Scientist: Which surface of the target does the binder cover?

Colleague: A stretch of strands and adjoining loops on the 6-Cys domain of Plasmodium falciparum sporozoite surface protein P36p. Every structure and outcome here is computed rather than measured, so real binding may differ.

Scientist: The target sequence is: VCSNVIQDVISIGNVDICVVNVNSDEAQECILNNEFGKLLLFVCNMNDAFSTTAKTHPENCPSRAFVNQSNPTENSPEVDTYSIYPNLFGTNENRLNDTYSLYSTPYSNMDIDFSCLCYGDKQDKVKHIMRINIKKT

Our starting minibinder, 68 residues long, is: PSLEEKQVAAELKNVKEFIRLLKQSIKRNEAKSSKRSKRRAKLFKKFLKLFEEEGFERRWKNFLKKLQ

Backbone model:
């Protein structure tokens, strides 16, 4: 079992941001936690060159994602996140230079963990993880 | 208002404050000469574009249409 390199969280106001560099040879993981009124921003493919394109798995992350999986892979079962957590709003239309935004608006009656993979278009792609933890309120 | 409506309103307020702070951070980092500061300003400009020009307001308006 490989340990992922946990990325730092950048906070500006009530927005938490976490960046994955898809060109890294080490698997990285971004972990953001929901709080009332907070916006969570995952950035996939924010390297200095801006020439690398990035992909997510599932392709339409976060509309489809992995649920409660500590170490997801491309073969892990994916779910429709809206069917599990219908108040997850404003997350699936942010395609500016392969940047994604995600924010949690809803209260939850259970702890939930959503995740997606992020990787580059170069050879044998290291899979990076973008994870949101939603705590029971 | 519903809990969902209250949450969305709080997030819109937080996004507006984020944009304000982001613009200030861009100005500060552009005033510095270091390579790290220049990279940070470039990153923050991407965030500004994402939230001001390309995405969030449109998504917010679409959400409000669903509530009405």
């Amino acid at each position: 079992v490989c340990s992922n390199v946990i990325q730092d969280v950048i906070s500006i106001g009530n927005v938490d941001i976490c960046v994955v560099n898809v060109n890294s040879d080490e698997a990285q993981e971004c972990i953001l936690n929901n709080e009332f009124g907070k916006l969570l921003l995952f950035v996939c493919n924010m390297n200095d060159a801006f020439s690398t394109t990035a992909k997510t798995h599932p392709e339409n992350c976060p509309s489809r994602a992995f649920v409660n999986q500590s170490n997801p892979t491309e073969n892990s079962p994916e779910v429709d996140t809206y069917s599990i957590y219908p108040n997850l709003f404003g997350t699936n239309e942010n395609r500016l230079n392969d940047t994604y935004s995600l924010y949690s608006t809803p209260y939850s009656n259970m702890d939930i963990d959503f995740s997606c993979l992020c990787y580059g278009d170069k050879q044998d792609k290291v899979k990076h993880i973008m994870r949101i933890n939603i705590k029971k309120t | 208002p519903s809990l969902e409506e209250k949450q969305v309103a709080a997030e819109l307020k937080n996004v507006k404050e984020f944009i304000r702070l982001l613009k200030q951070s861009i100005k500060r980092n552009e005033a510095k000469s270091s390579k790290r500061s220049k990279r940070r300003a470039k990153l923050f400009k991407k965030f500004l574009k994402l939230f001001e020009e390309e995405g969030f307001e449109r998504r917010w308006k679409n959400f409000l249409k669903k509530l009405q």

What does E11S/N14Y/F18M do in the binder's first helix?

Colleague: Predicted affinity falls. The swaps remove a charge, add one aromatic ring and take away another, but neither this candidate nor the start is placed reliably on the target, so contacts cannot explain it.

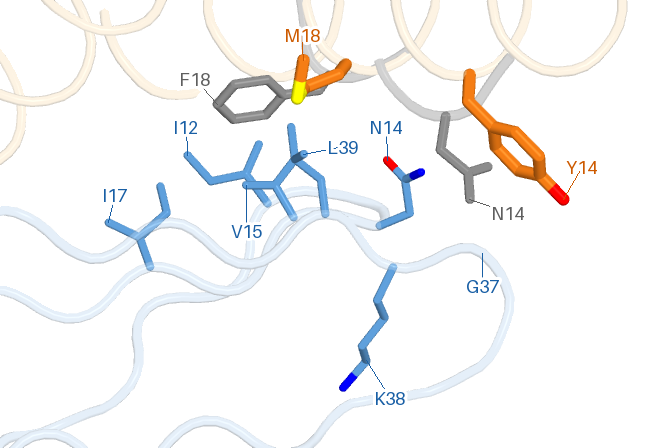
Binder swaps F18M and N14Y, old side chains gray and new ones orange, with target residues including Ile12, Val15 and Gly37 in blue. Here and below, any dashes link polar atoms that lie close in one sampled model; the text follows the consensus of the predictions, so the two can differ.

Scientist: And L3K/F51H, in the first and second helices?

Colleague: A predicted loss against the start. Both swaps replace hydrophobic side chains with polar ones, though what they touch is uncertain.

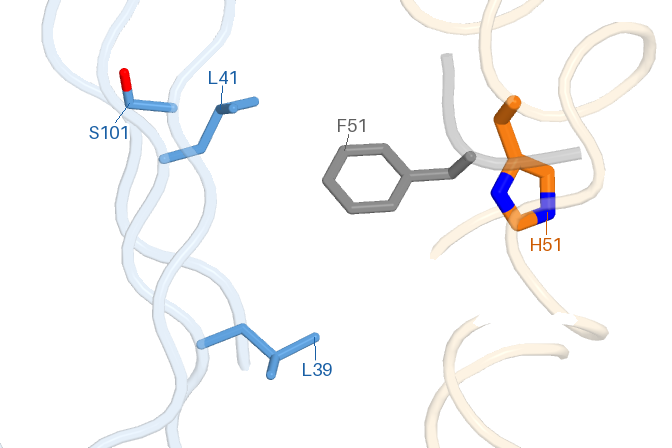
Binder swap F51H with target Leu39, Leu41 and Ser101.

Scientist: What about K6M/F51L, in the same helices?

Colleague: Computed binding goes down. The binder gives up a positive charge and a ring, with no dependable pose to show which matters.

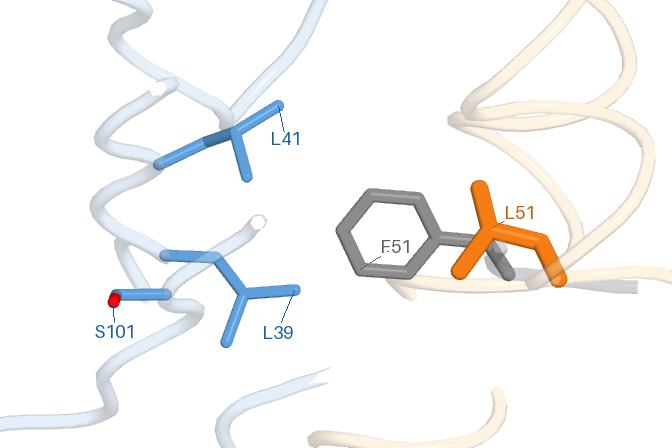
Binder swap F51L with target Leu39, Leu41 and Ser101.

Scientist: How does N14L/K42V fare?

Colleague: Predicted affinity is lower. The first and second helices each become more hydrophobic, yet the binder's placement stays unresolved.

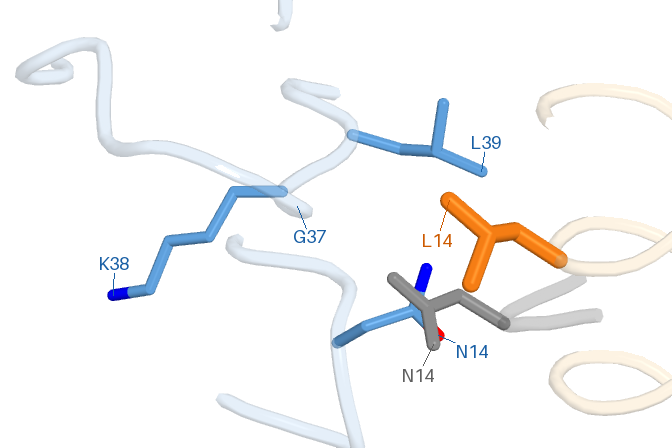
Binder swap N14L with target Asn14, Gly37, Lys38 and Leu39.

Scientist: And R39K/G55N/R59K?

Colleague: The predicted effect is negative. The lysines preserve charge in the second and third helices, while the loop between them loses a flexible glycine. There are no trustworthy contacts to interpret.

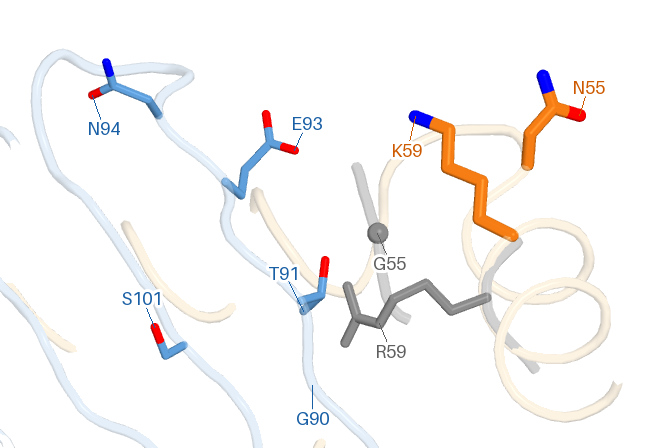
Binder swaps R59K and G55N with target Thr91, Glu93 and Asn94.

Scientist: What comes of E11F/L21Q/K42F?

Colleague: A predicted loss. Rings replace charges in the first and second helices, and a first-helix leucine turns polar, but the docking is too uncertain to suggest a cause.

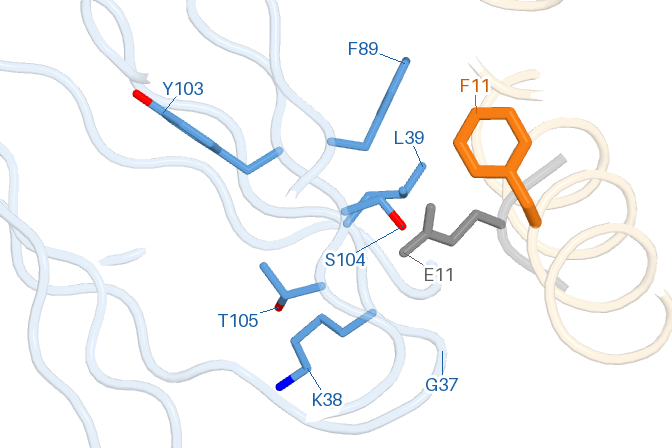
Binder swap E11F with target Leu39, Phe89 and Ser104.

Scientist: And K42Y/L50N, both in the second helix?

Colleague: Predicted affinity falls. This candidate trades a charge for a ring and a leucine for a small amide, again without settling on the target.

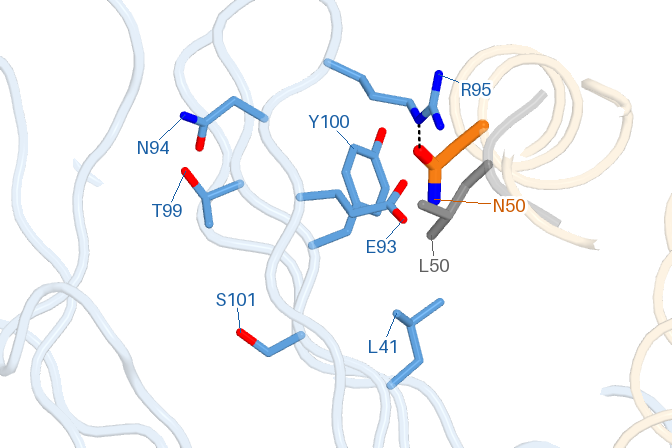
Binder swap L50N with target Glu93, Arg95 and Tyr100.

Scientist: What about Q7H/F18L/R39K, across the first two helices?

Colleague: Computed binding goes down. Where this candidate sits is also unclear, so the reason stays open.

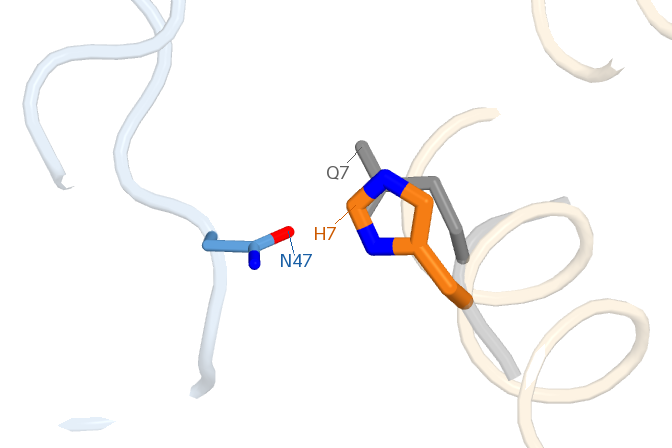
Binder swap Q7H with target Asn47, the old binder laid onto the new pose.

Scientist: How does N14L/R39Y compare?

Colleague: Predicted affinity is about the same, so the start remains the current lead. N14L fares differently here than beside K42V, which suggests that the accompanying swap matters, but no reliable pose shows how.

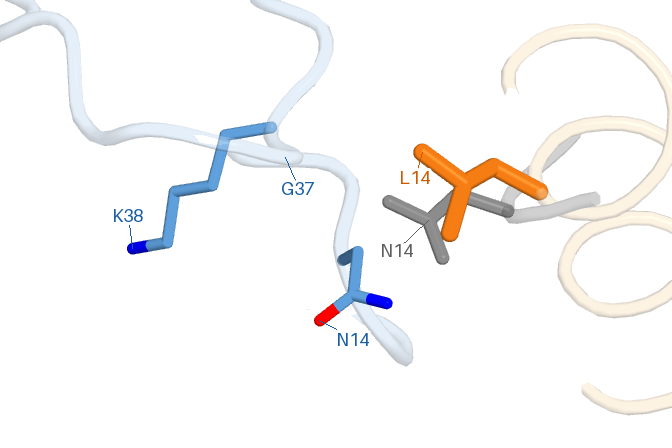
Binder swap N14L with target Asn14, Gly37 and Lys38.

Scientist: And S25E/F47I/E54K?

Colleague: A large predicted gain, and this candidate becomes the current lead. The binder now has a well-defined pose. Its Ile47, in the second helix, nestles against target Ile17 and Leu41, and its Glu25, in the first, rests on target Ile12. Binder Lys54, ending the second helix, has no persistent partner on the target.

A compact, branched isoleucine may fit those hydrophobic strand residues better than a bulky ring, and the charge reversal might ease the approach to acidic target residues. Both are inferences, since the swaps arrive together.

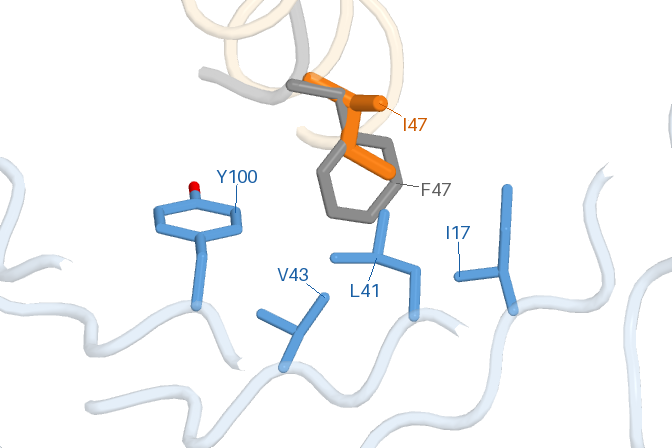
Binder swap F47I with target Ile17, Leu41, Val43 and Tyr100.

Scientist: On that background, what does L3W/Q7V/L43F do?

Colleague: Predicted affinity is lower. In the binder's first helix, Trp3 keeps the leucine's contact with target Tyr107 and adds Phe36, while Val7 keeps target Pro106 but loses the glutamine's reach to Phe36. In the second helix, Phe43 meets target Val19 and Met46 where leucine meets Val43.

Hydrogen bonds to the target backbone appear elsewhere, but binder Glu25 leaves target Ile12, and binder Arg40 and Phe44 leave target Ile10. Perhaps the bulkier side chains lift the binder off that strand.

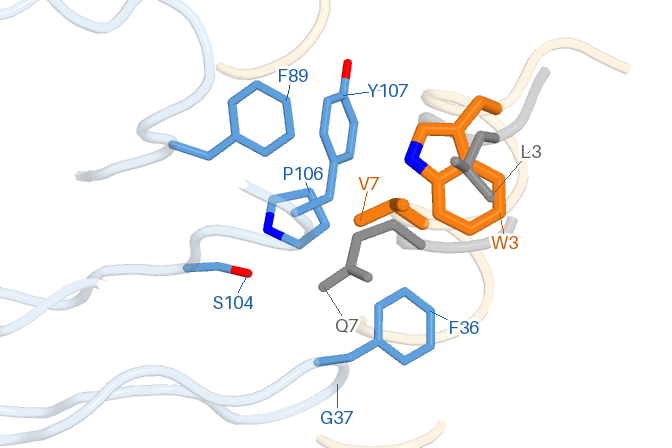
Binder swaps Q7V and L3W with target Phe36, Pro106 and Tyr107.

Scientist: What about L50I/K66R?

Colleague: Computed binding is essentially unchanged, and neither swap is kept. Binder Ile50, in the second helix, lies against target Arg95 and Tyr100, as the leucine does. In the third helix, Arg66 hydrogen-bonds to target Tyr82 and the backbone of Pro86, where lysine has no lasting contact. The pose shifts, adding a salt bridge from binder Arg36 to target Asp8 but pulling binder Leu3 and Gln7 off target Phe36, Pro106 and Tyr107. These changes may cancel.

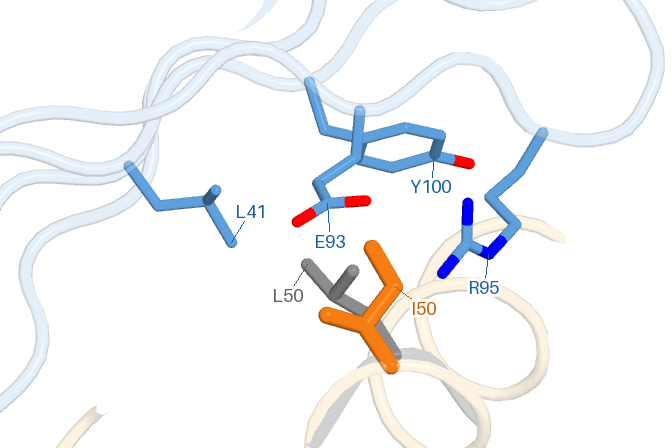
Binder swap L50I with target Leu41, Glu93, Arg95 and Tyr100.

Scientist: And E11Q/F56L/L64E?

Colleague: The predicted effect is neutral, so the current lead stands. Binder Gln11 retains the glutamate's packing against target Leu39 and hydrogen bond to Ser104, and adds a bond to the backbone of target Lys38. In the third helix, Leu56 touches target Leu102 as phenylalanine does, and position 64 makes no steady contact either way.

Elsewhere, binder Asn14 gains hydrogen bonds, while binder Glu53 loses its salt bridge to target Arg95 and binder Trp60 leaves target Leu102. The swaps seem tolerated, perhaps because their own contacts largely survive.

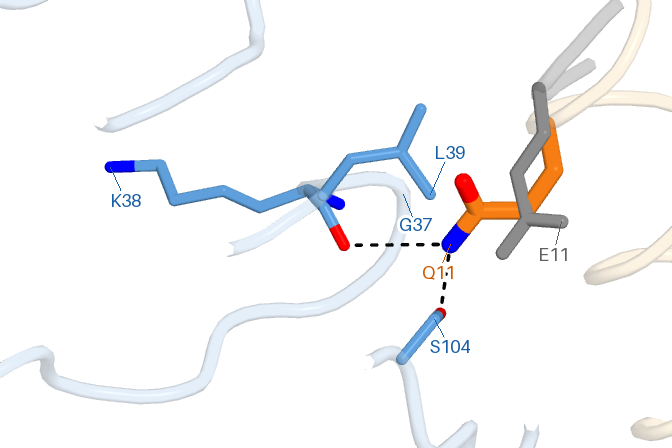
Binder swap E11Q with target Gly37, Lys38, Leu39 and Ser104.

Scientist: How does F51L/F63L fare?

Colleague: Predicted affinity rises, making this the current lead. Binder position 51 moves from target Leu102 to Leu96, and position 63, in the third helix, lets go of target Phe89 and Gly90. As the pose shifts, binder Ala10 reaches target Phe36, and binder Asn14 hydrogen-bonds to the target's own Asn14 and Gly37 backbone.

Salt bridges to target Asp98 and Arg95 disappear, but so does a repulsive approach between binder Glu53 and target Glu93. The benefit may come from this reseating, though neither swap can be credited alone.

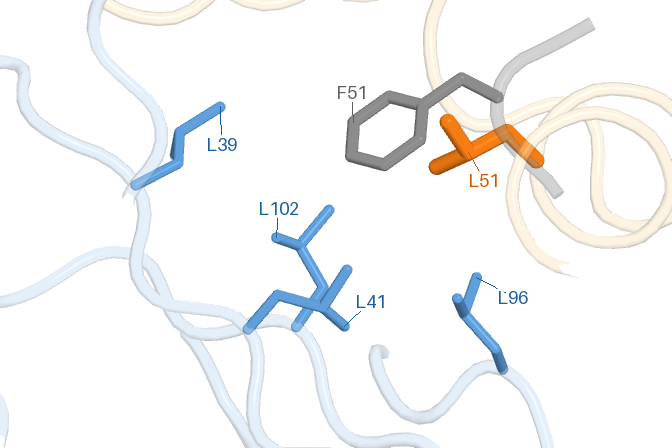
Binder swap F51L with target Leu39, Leu41, Leu96 and Leu102.

Scientist: And L50I/L51F, which puts that phenylalanine back?

Colleague: Computed binding goes up, and both swaps carry forward. Binder position 50 keeps target Tyr100 and exchanges Leu96 and Asn97 for Glu93 and Arg95, while binder Phe51 returns from target Leu96 to Leu102. Binder Lys46 regains its salt bridge to target Asp98 and hydrogen-bonds to Asn45, although some packing is lost elsewhere.

So leucine at binder position 51 is not required for a predicted gain. Since L50I is neutral alongside K66R, its value may depend on the surrounding sequence.

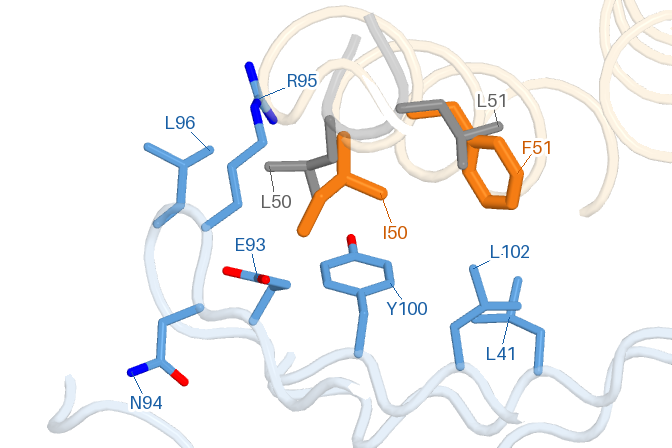
Binder swaps L50I and L51F with target Glu93, Arg95, Leu96, Tyr100 and Leu102.

Scientist: What does E53Q/R59K do?

Colleague: The predicted effect is negative. In the binder's second helix, neutral Gln53 loses the glutamate's salt bridge to target Arg95. In the third, Lys59 only grazes target Glu93, with which the longer arginine forms a salt bridge. Binder Lys42 and Lys46 now pair with target Asp48, and Lys46 abandons target Asn45 and Asp98. The new pairings apparently do not make up for the old.

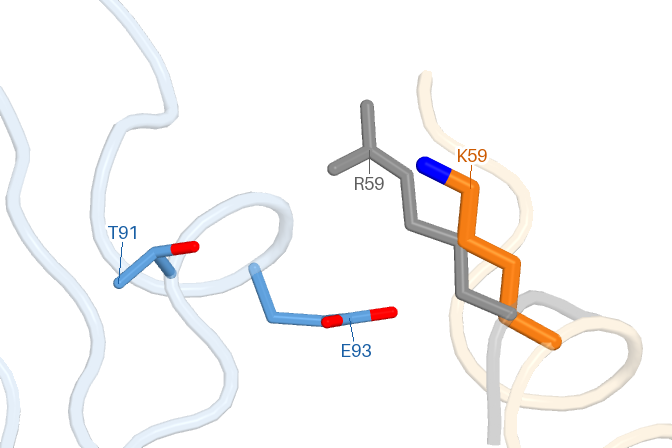
Binder swap R59K with target Thr91 and Glu93.

Scientist: Which candidate ranks highest overall?

Colleague: The one carrying S25E/F47I/L50I/E54K/F63L relative to the start. Its predicted affinity is far higher, and its interface is modelled with confidence. Its sequence is: PSLEEKQVAAELKNVKEFIRLLKQEIKRNEAKSSKRSKRRAKLFKKILKIFEEKGFERRWKNLLKKLQ

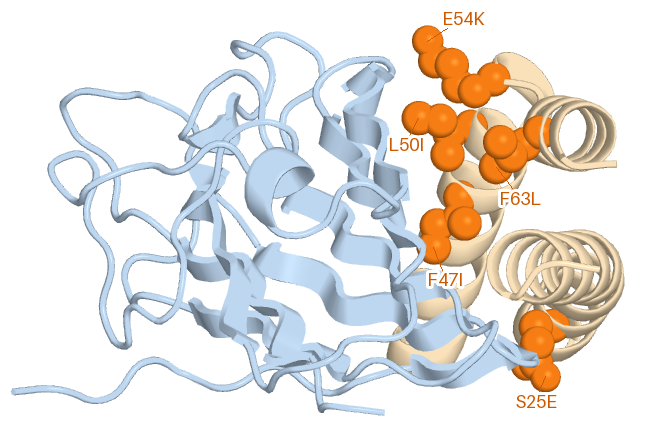
The whole final complex, target pale blue and binder pale orange, with side chains that differ from the start as orange spheres.

Scientist: So what does this target want from a binder?

Colleague: The predictions favor hydrophobic side chains over its strands. Binder Ile47 covers target Ile17, Leu41 and Val43, with binder Leu43 alongside. The binder's Phe18 and Phe44 cover the patch around target Ile12, and its Phe51, Phe56 and Trp60 gather on target Leu102, though leucine appears acceptable at 51 and 56.

Around that core, they favor complementary charges: binder Lys46 with target Asp98, binder Glu53 with target Arg95, and binder Lys54 and Arg59 with target Glu93. Along the first helix, they favor polar side chains at 7, 11 and 14, hydrogen-bonding respectively to the target's Thr105 backbone, Ser104, and Asn14 plus the Gly37 backbone.

They argue against weakening the salt bridges at binder positions 53 and 59 together, against enlarging 3 and 43 while shortening 7, and possibly against a ring at 47. Each of these preferences is inferred from swaps made in combination.